The starting design is a nanobody of 119 residues, set against the C-terminal domain of a TetR family transcriptional regulator from Microbacterium. Both chains are numbered sequentially, with no antibody numbering scheme.

Target: MRCSCEAVPAAHPAHDYFATRFANALEYFTELFRLAQVDGDLPADRDPVHEATWLIAMWDGLQYQWLYDRERLDIATHLRAHLDDVLPPR

Starting nanobody: QVQLVESGGGLVQAGGSLRLSCAASGYIDEFFAVGWYRQAPGKERELVAGIIVITDRTYYADSVKGRFTISRDNAKNTVYLQMNSLKPEDTAVYYCAALDLSAFYTMYWGQGTQVTVSS

In silico complex, binder last:
Amino acid sequence: MRCSCEAVPAAHPAHDYFATRFANALEYFTELFRLAQVDGDLPADRDPVHEATWLIAMWDGLQYQWLYDRERLDIATHLRAHLDDVLPPR
Amino acid sequence: QVQLVESGGGLVQAGGSLRLSCAASGYIDEFFAVGWYRQAPGKERELVAGIIVITDRTYYADSVKGRFTISRDNAKNTVYLQMNSLKPEDTAVYYCAALDLSAFYTMYWGQGTQVTVSS
């Protein structure tokens, strides 16, 4: 598995592959957070783009840590906890 | 490689109902999010309903809230969109979409199914 941080330099062979997928994920999460805001789950004073950016940053950071501790780190548990904080259960 | 196949579109009178299905060749509970987009002629594609899989939370665009319900059946690897009280404005090609974070943000799209609502 290739780490997305490895491809950050624009000249890196896999740069466009990761950049495109990152942009698509950012757009999709932003749209989801916009829907959540219309629904009232995301407070009106929160920025859907900012929240989508933080979610992706959290995923990337957790994935990076997971590469060094695959048996102990549970990415889904941390993502669920974060999403429950940002979008509290009703 | 995951494939998504939509079905259930067609012609329906205003006020009527349709149920769209999206069959996945993989396990839908392994996706981060699944949802339905639509694109009407001359308009940009829009997300109308979505599920965040790990929280099982659902979200809807204002234009469909209260009329459309997204759901899933993990045993059948299928996502549904129940569309009630249909309006001519709902006429569009409907696309199923799924996002897999563990596959480096891979976004899968179906080929679409036409929904036409006549007045």

The nanobody lies across a largely helical surface. Its CDR3 covers the target's Phe18, Arg21 and Trp59, while CDR1 and part of the framework meet the target's Tyr28 and Phe29. CDR2 reaches from the target's Leu79 and Leu83 to the loops around Asp41 and Leu87.

All structures and outcomes here come from computer prediction, and real binding could differ. Each trial mutates the best design so far, called the parent, and is compared with it.

## Trial 1: positions 57 and 101

Aspartate in place of Arg57 in CDR2, together with tyrosine in place of Leu101 in CDR3, is disfavored by the calculation. Arg57 forms a salt bridge with the target's Asp41 and hydrogen bonds to the backbone of Leu87 and Pro88, whereas aspartate only grazes Leu87. Tyr101 keeps the target's Trp59, loses Phe29 and adds a backbone hydrogen bond to Gln63. Either mutation could be responsible, and neither is kept.

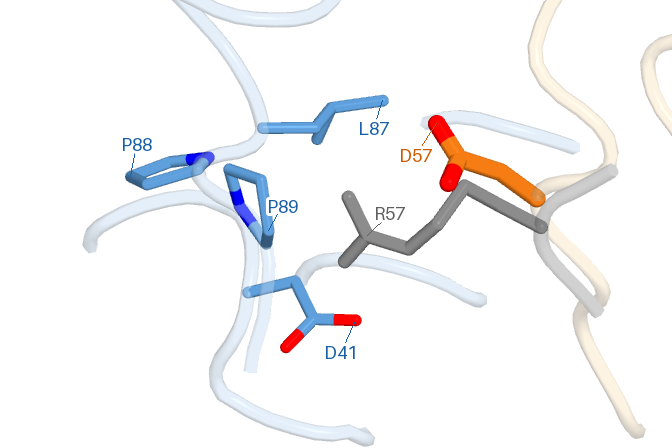
Aspartate in place of Arg57 near the target's Asp41, Leu87 and Pro88, with the old side chain gray, the new one orange and target residues blue. Only one of the repeated predictions is pictured each time, with dashes for its possible hydrogen bonds; the description keeps to bonds found in a majority of the models.

## Trial 2: position 59

With arginine in place of Tyr59 in CDR2, the predicted effect is negative. Arginine keeps tyrosine's contacts with the target's Leu35 and Ala36, adds Leu32, and turns a hydrogen bond to Asp41 into a salt bridge. But the binder's Arg57 loses its own bridge to Asp41, suggesting that the two arginines compete for one carboxylate. The parent stays.

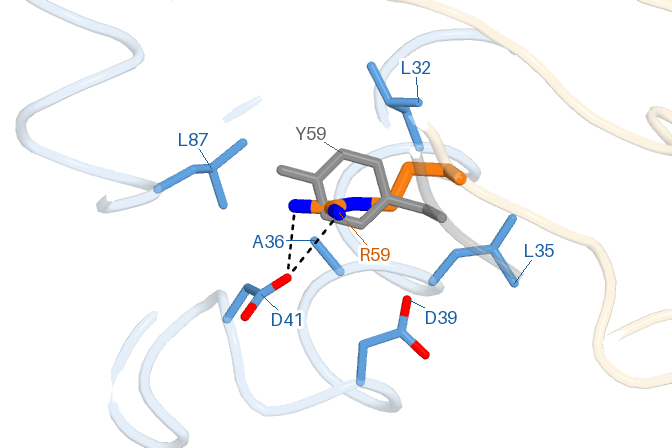
Arginine in place of Tyr59, with the target's Leu32, Leu35, Asp39 and Asp41.

## Trial 3: position 104

Valine in place of Phe104 in CDR3 makes no appreciable difference to the prediction. The smaller side chain gives up the target's Met1 and Arg2 but still rests on Phe18, so those contacts at the chain's tip seem dispensable here. Phenylalanine is retained.

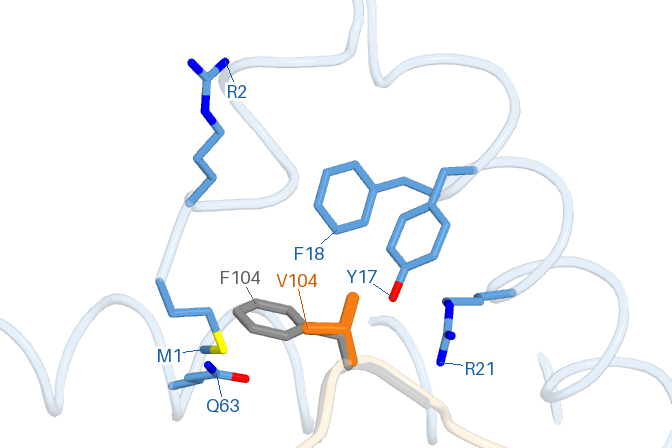
Valine in place of Phe104, with the target's Met1, Arg2 and Phe18.

## Trial 4: position 106

The calculation is indifferent to proline in place of Thr106 in CDR3. Threonine's hydrogen bond to the target's Arg21 disappears, but the backbone of the binder's Phe104 forms one to the same arginine, which may compensate. Proline is not adopted.

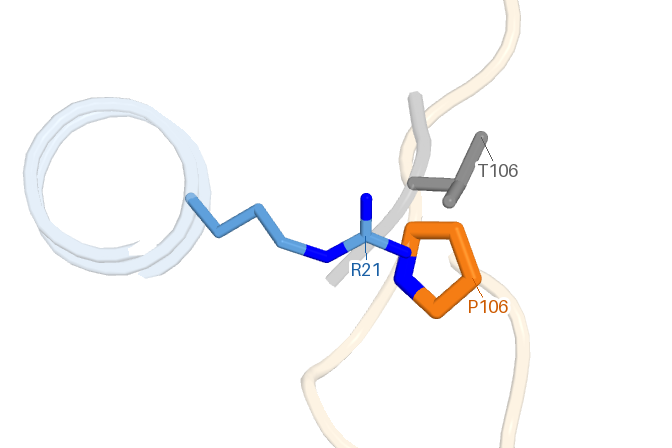
Proline in place of Thr106, beside the target's Arg21.

## Trial 5: positions 55 and 57

Two CDR2 mutations, arginine in place of Thr55 and glycine in place of Arg57, have a neutral predicted effect. Glycine gives up all of Arg57's contacts. Arg55, however, keeps threonine's contact with the target's Leu83, bridges to Asp84 and hydrogen bonds to the Leu87 backbone. One position plausibly takes over the other's job, and the parent is unchanged.

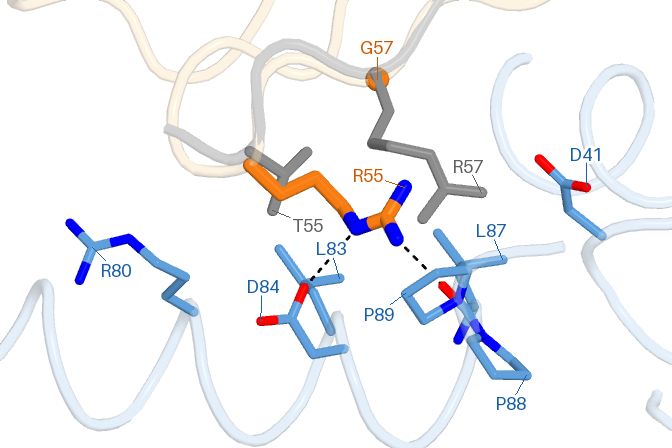
Arginine in place of Thr55 and glycine in place of Arg57, with the target's Asp41, Leu83, Asp84 and Leu87.

## Trial 6: position 57

Glutamate in place of Arg57 is disfavored by the calculation and dropped. The salt bridge to the target's Asp41 and both hydrogen bonds to its backbone vanish, leaving faint contact with Pro89 and Arg90. A carboxylate cannot donate hydrogen bonds to backbone carbonyls and would be repelled by Asp41, which could also account for trial 1.

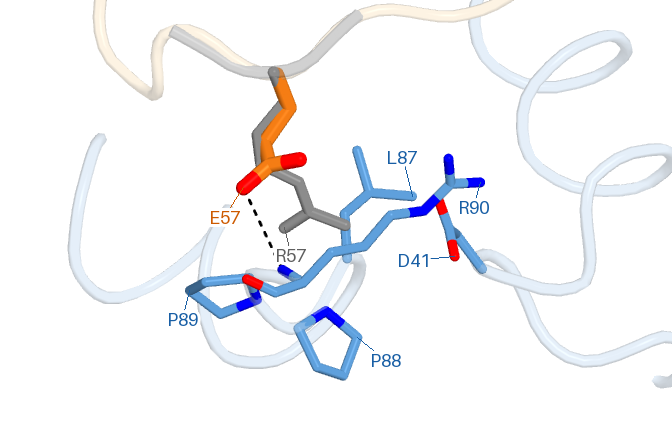
Glutamate in place of Arg57, with the target's Asp41 and Leu87 through Arg90.

## Trial 7: positions 102 and 104

The prediction holds level with asparagine in place of Ser102 and tyrosine in place of Phe104, both in CDR3. Asparagine loses serine's contact with the target's Trp59, and tyrosine, like valine earlier, keeps only Phe18. These losses appear tolerable in this parent, which stays.

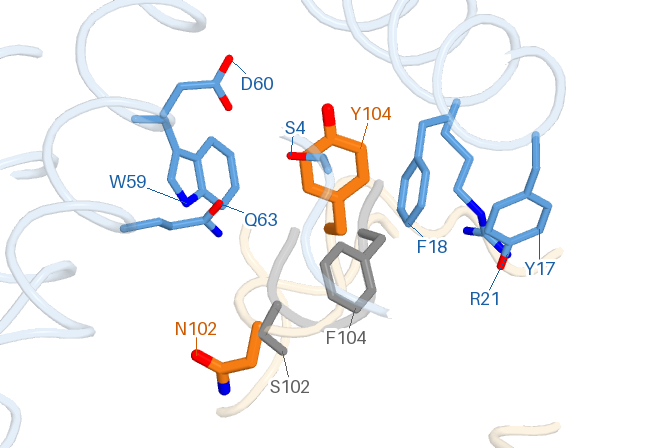
Tyrosine in place of Phe104 and asparagine in place of Ser102, with the target's Phe18, Arg21 and Trp59.

## Trial 8: positions 59 and 102

Arginine in place of Tyr59, combined with methionine in place of Ser102, is favored by the calculation. Arg59 now forms salt bridges with both Asp39 and Asp41 of the target. Where serine touched the target's Trp59, the longer, greasier methionine reaches Trp66 and Ile75.

Since Arg59 alone was disfavored, the gain probably depends on methionine, by itself or in partnership with the arginine. Both enter the new parent.

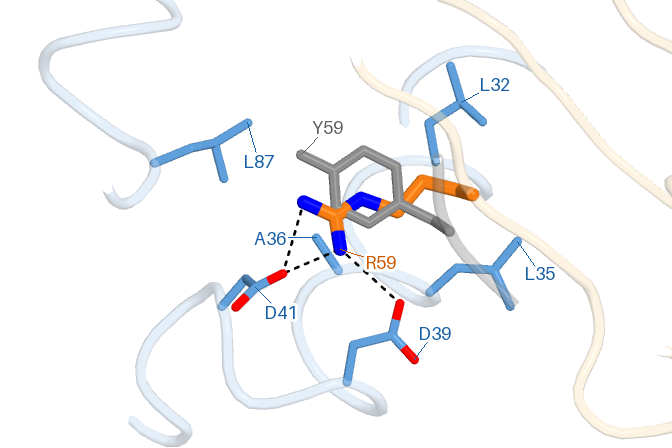
Arginine in place of Tyr59, with the target's Leu32, Ala36, Asp39 and Asp41.

## Trial 9: positions 59 and 104

For lysine in place of Arg59 and tryptophan in place of Phe104, the predicted effect is strongly negative. Lysine keeps the target's Ala36 and Asp41 but loses Leu32, Leu35 and the Asp39 bridge. In this parent, Phe104 sits against the target's Met1, Ser4 and Gln63, with a backbone hydrogen bond to Gln63. Tryptophan loses that bond and Met1, while adding Cys3, Phe18 and a bond to Ser4. The blame cannot be divided, and both are discarded.

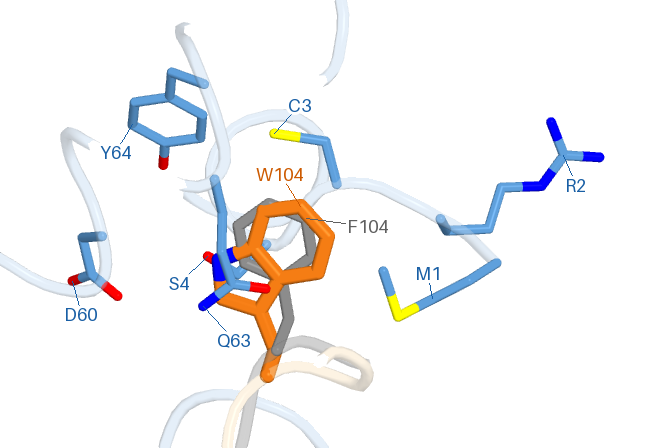
Tryptophan in place of Phe104, with the target's Met1, Cys3, Ser4 and Gln63.

## Trial 10: position 104

On its own, tyrosine in place of Phe104 is strongly disfavored by the calculation. The ring leaves the target's Met1, Ser4 and Gln63 for Phe18, and the backbone bond to Gln63 is lost. Tyrosine sat on Phe18 in trial 7 without an overall penalty, so its cost seems to depend on the surrounding design. Phenylalanine stays.

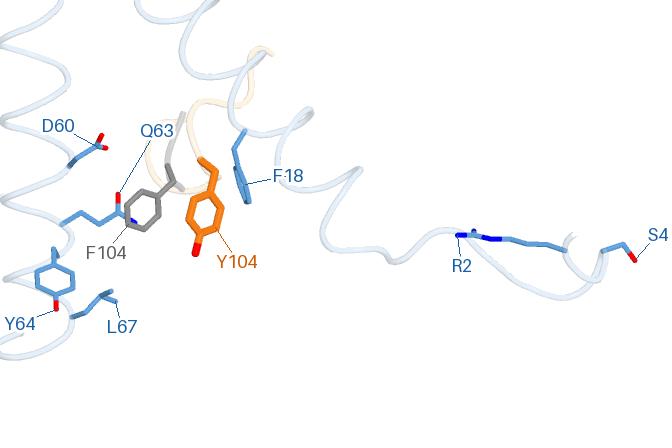
Tyrosine in place of Phe104, with the target's Ser4, Phe18 and Gln63.

## Trial 11: positions 101 and 104

Tyrosines in place of both Leu101 and Phe104 have a large negative predicted effect. Tyr104 again touches only the target's Phe18. Tyr101 lies against the target's Trp59, and its backbone bonds to Gln63 where leucine's bonded to Trp59. Tyr104 alone carries a large penalty, so all this shows is that Tyr101 fails to rescue it. Neither is kept.

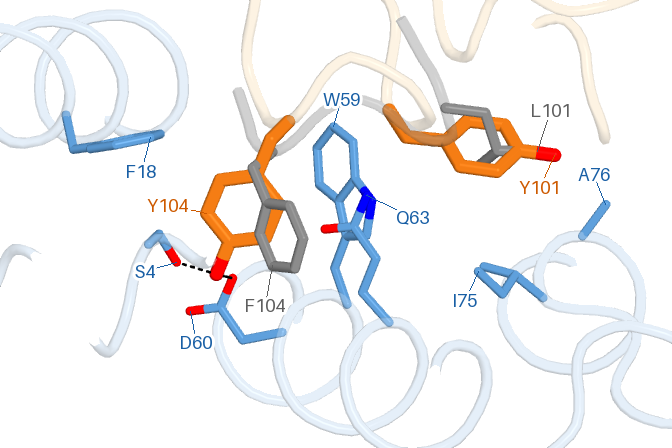
Tyrosines in place of Phe104 and Leu101, with the target's Phe18, Trp59 and Gln63.

## Trial 12: positions 31 and 54

The predicted effect is positive for tyrosine in place of Phe31 in CDR1, paired with alanine in place of Ile54 in CDR2. Phenylalanine has no stable contact, whereas tyrosine settles against the target's Trp59, Ile75 and Ala76, as the binder's Phe32 withdraws from Trp59 and Phe29. Alanine keeps the target's Leu79 but gives up Ala76 and a backbone bond to Arg80.

Shrinking residue 54 may make room for tyrosine near Ala76, though neither mutation is tested alone. The pair is carried forward.

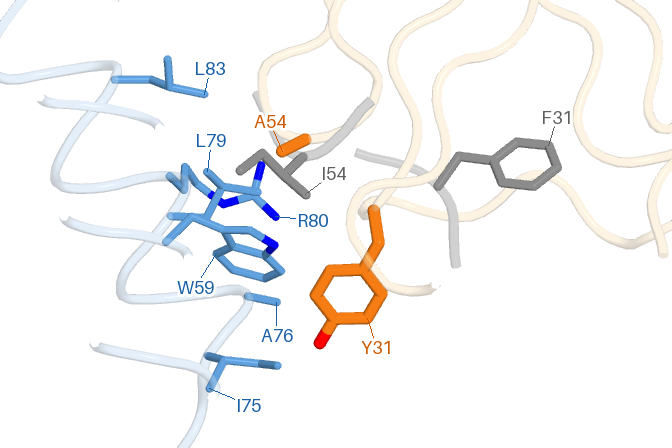
Alanine in place of Ile54 and tyrosine in place of Phe31, with the target's Trp59, Ile75, Ala76 and Leu79.

## Trial 13: positions 99 and 104

Serine in place of Leu99 and aspartate in place of Phe104, both in CDR3, are heavily disfavored by the calculation, which finds no reliable placement for the nanobody. In the parent, Leu99 nestles among the target's Asn24, Ala25, Tyr28 and Phe29, and Phe104 now rests on Phe18. Making both small and polar probably removes too much hydrophobic contact, and the parent stands.

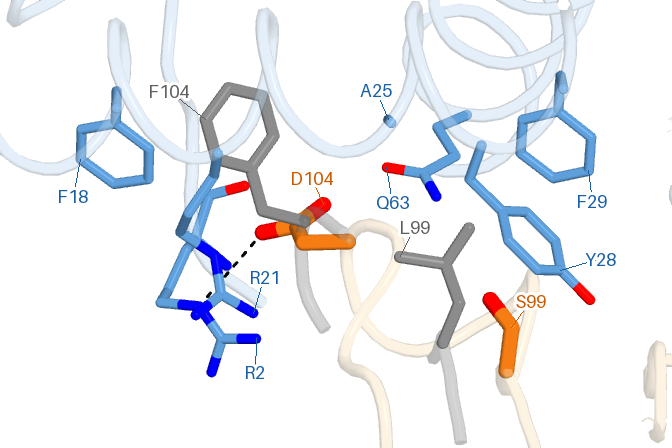
Aspartate in place of Phe104 and serine in place of Leu99 in an uncertain pose, with the target's Phe18, Tyr28 and Phe29.

## Trial 14: positions 51 and 52

Valines in place of Ile51 and Ile52 in CDR2 leave the prediction essentially unchanged. Residue 51 goes from brushing the target's Tyr28 to bonding with it through the backbone. Val52 keeps the target's Leu83 but loses Phe29 and Leu32. Gains and losses may cancel, and both isoleucines remain.

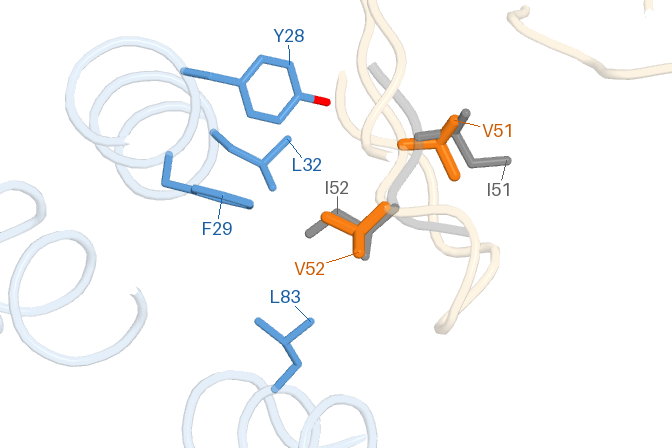
Valines in place of Ile52 and Ile51, with the target's Tyr28, Phe29, Leu32 and Leu83.

## Trial 15: positions 31 and 35

In CDR1, leucine in place of Tyr31 and alanine in place of Gly35 give a sharply negative predicted effect. Leucine holds none of tyrosine's contacts with the target's Trp59, Ile75 and Ala76. Residue 35 only skims the target's Tyr28 either way, although the binder's Val34 loses its backbone bond there. Losing tyrosine is the more visible cause, but alanine may contribute. Both are dropped.

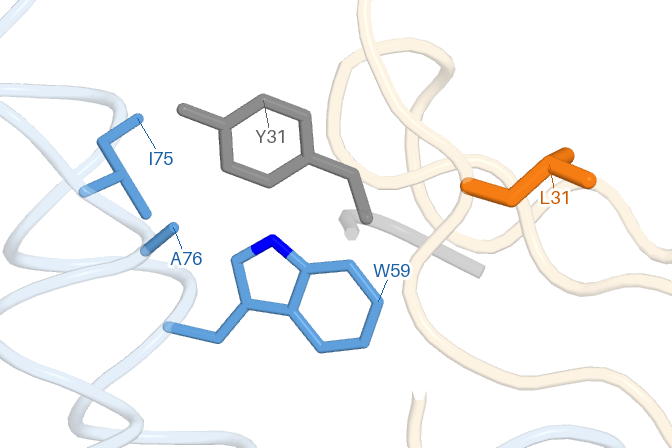
Leucine in place of Tyr31, with the target's Trp59, Ile75 and Ala76.

## Trial 16: position 54

The calculation strongly disfavors proline in place of Ala54. Contact with the target's Leu79 gives way to a backbone hydrogen bond to Arg80. That exchange hardly explains so large a drop, though proline's rigid ring might strain CDR2. Alanine stays.

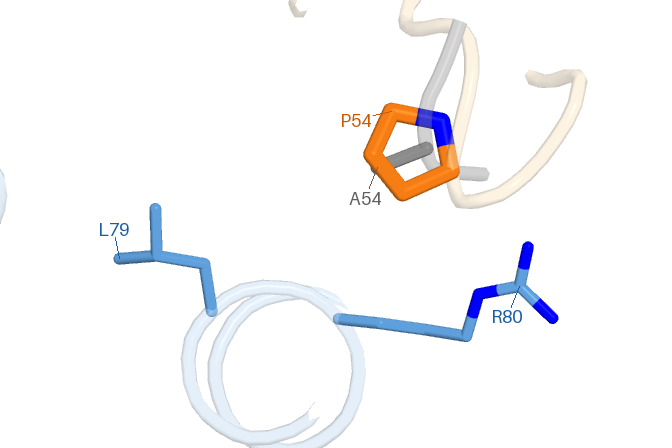
Proline in place of Ala54, with the target's Leu79 and Arg80.

## Trial 17: position 57

Glutamine in place of Arg57 has a positive predicted effect. In this parent, arginine bridges to the target's Asp84, leans on Leu87 and hydrogen bonds to its backbone. Glutamine gives up the bridge but keeps both Leu87 interactions, and the binder's Ile51 gains a backbone bond to the target's Tyr28.

Unlike the acids tried earlier, an amide can still donate a hydrogen bond, and its neutrality may suit a spot near the binder's Arg59 and the target's Arg90. Gln57 joins the parent.

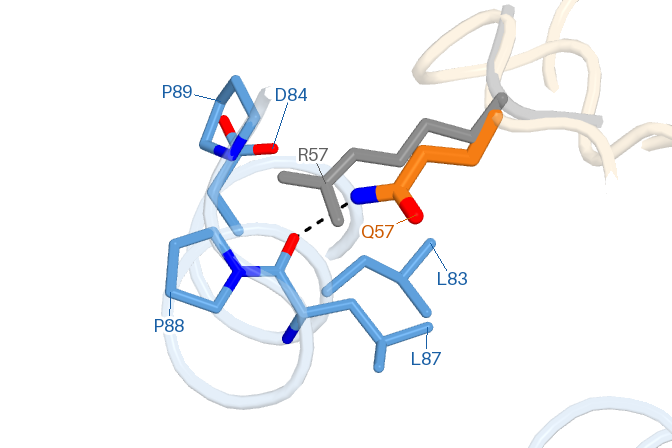
Glutamine in place of Arg57, with the target's Asp84 and Leu87.

## Trial 18: position 99

Phenylalanine in place of Leu99 is strongly disfavored by the calculation and set aside. It touches the same target residues as leucine: Asn24, Ala25, Tyr28 and Phe29. Nearby, however, the binder's Val34 and Ile51 lose their backbone bonds to Tyr28, and its Ile52 loses Phe29. The bulkier ring may wedge the two surfaces apart.

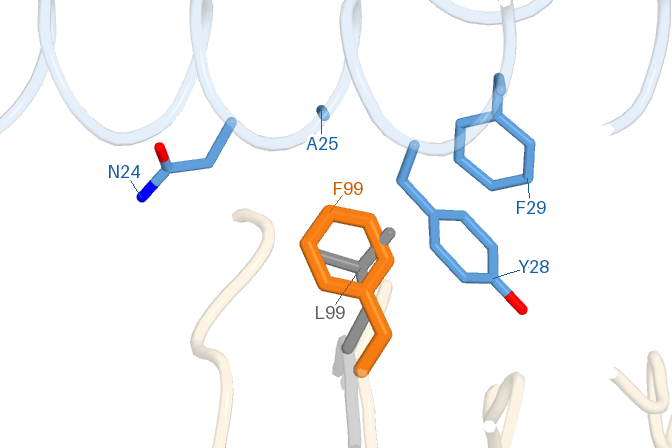
Phenylalanine in place of Leu99, with the target's Asn24, Ala25, Tyr28 and Phe29.

## Trial 19: positions 59 and 104

With tyrosine in place of Arg59 and arginine in place of Phe104, the predicted effect is negative. Tyrosine preserves the nonpolar contacts but cannot form the salt bridges to the target's Asp39 and Asp41. Phe104 now lies against the target's Phe18, Arg21 and Phe22, where arginine manages only a backbone bond to Arg21. Either loss could matter, and neither mutation is kept.

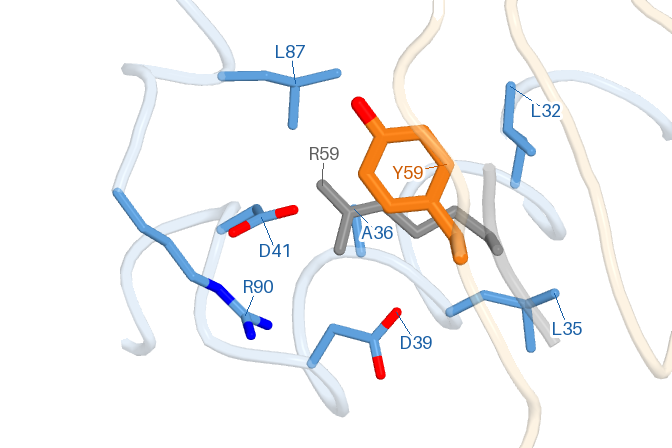
Tyrosine in place of Arg59, with the target's Leu35, Asp39, Asp41 and Leu87.

## What this target wants

The best design is the one from trial 17, carrying Tyr31, Ala54, Gln57, Arg59 and Met102. The calculation favors it by a wide margin over the start and models its interface with confidence.

Final nanobody: QVQLVESGGGLVQAGGSLRLSCAASGYIDEYFAVGWYRQAPGKERELVAGIIVATDQTRYADSVKGRFTISRDNAKNTVYLQMNSLKPEDTAVYYCAALDLMAFYTMYWGQGTQVTVSS

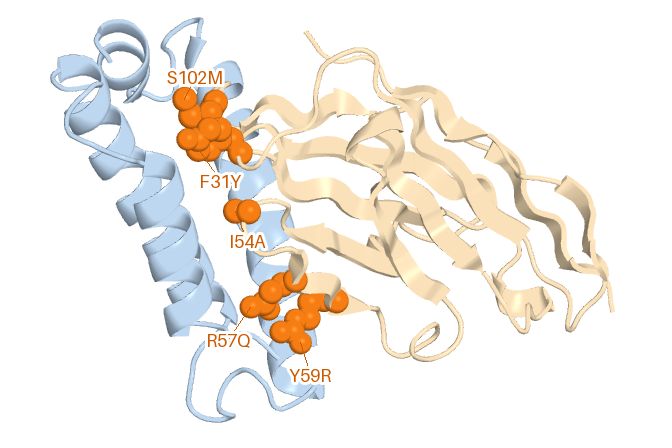
The final complex, with the target pale blue, the binder pale orange and side chains that differ from the start as orange spheres.

The predictions favor closely fitted hydrophobic contact in the middle of the site. The binder's Leu99 sits against the target's Tyr28 and Phe29, while the backbones of its Val34 and Ile51 bond to Tyr28. The target's patch of Trp59, Trp66 and Ile75 takes methionine at binder position 102 and tyrosine at 31, the latter paired with a small alanine at 54. At the target's Phe18, Arg21 and Phe22, the binder's Phe104 and Tyr105 supply aromatic rings, and Tyr105 also bonds to Asp60.

At the polar edge, the predictions favor a neutral hydrogen bond donor at binder position 57, facing the target's Leu87 backbone. Arginine at 59 suits the target's Asp39 and Asp41, though it is favored only in designs that also carry Met102.

They argue against acids at 57, proline at 54, a bulky ring at 99, and making 99 and 104 polar together. Position 104 tolerates substitution early on, but every design that replaces it after Arg59 and Met102 arrive is disfavored, so a mutation's predicted effect needs checking again whenever the parent changes.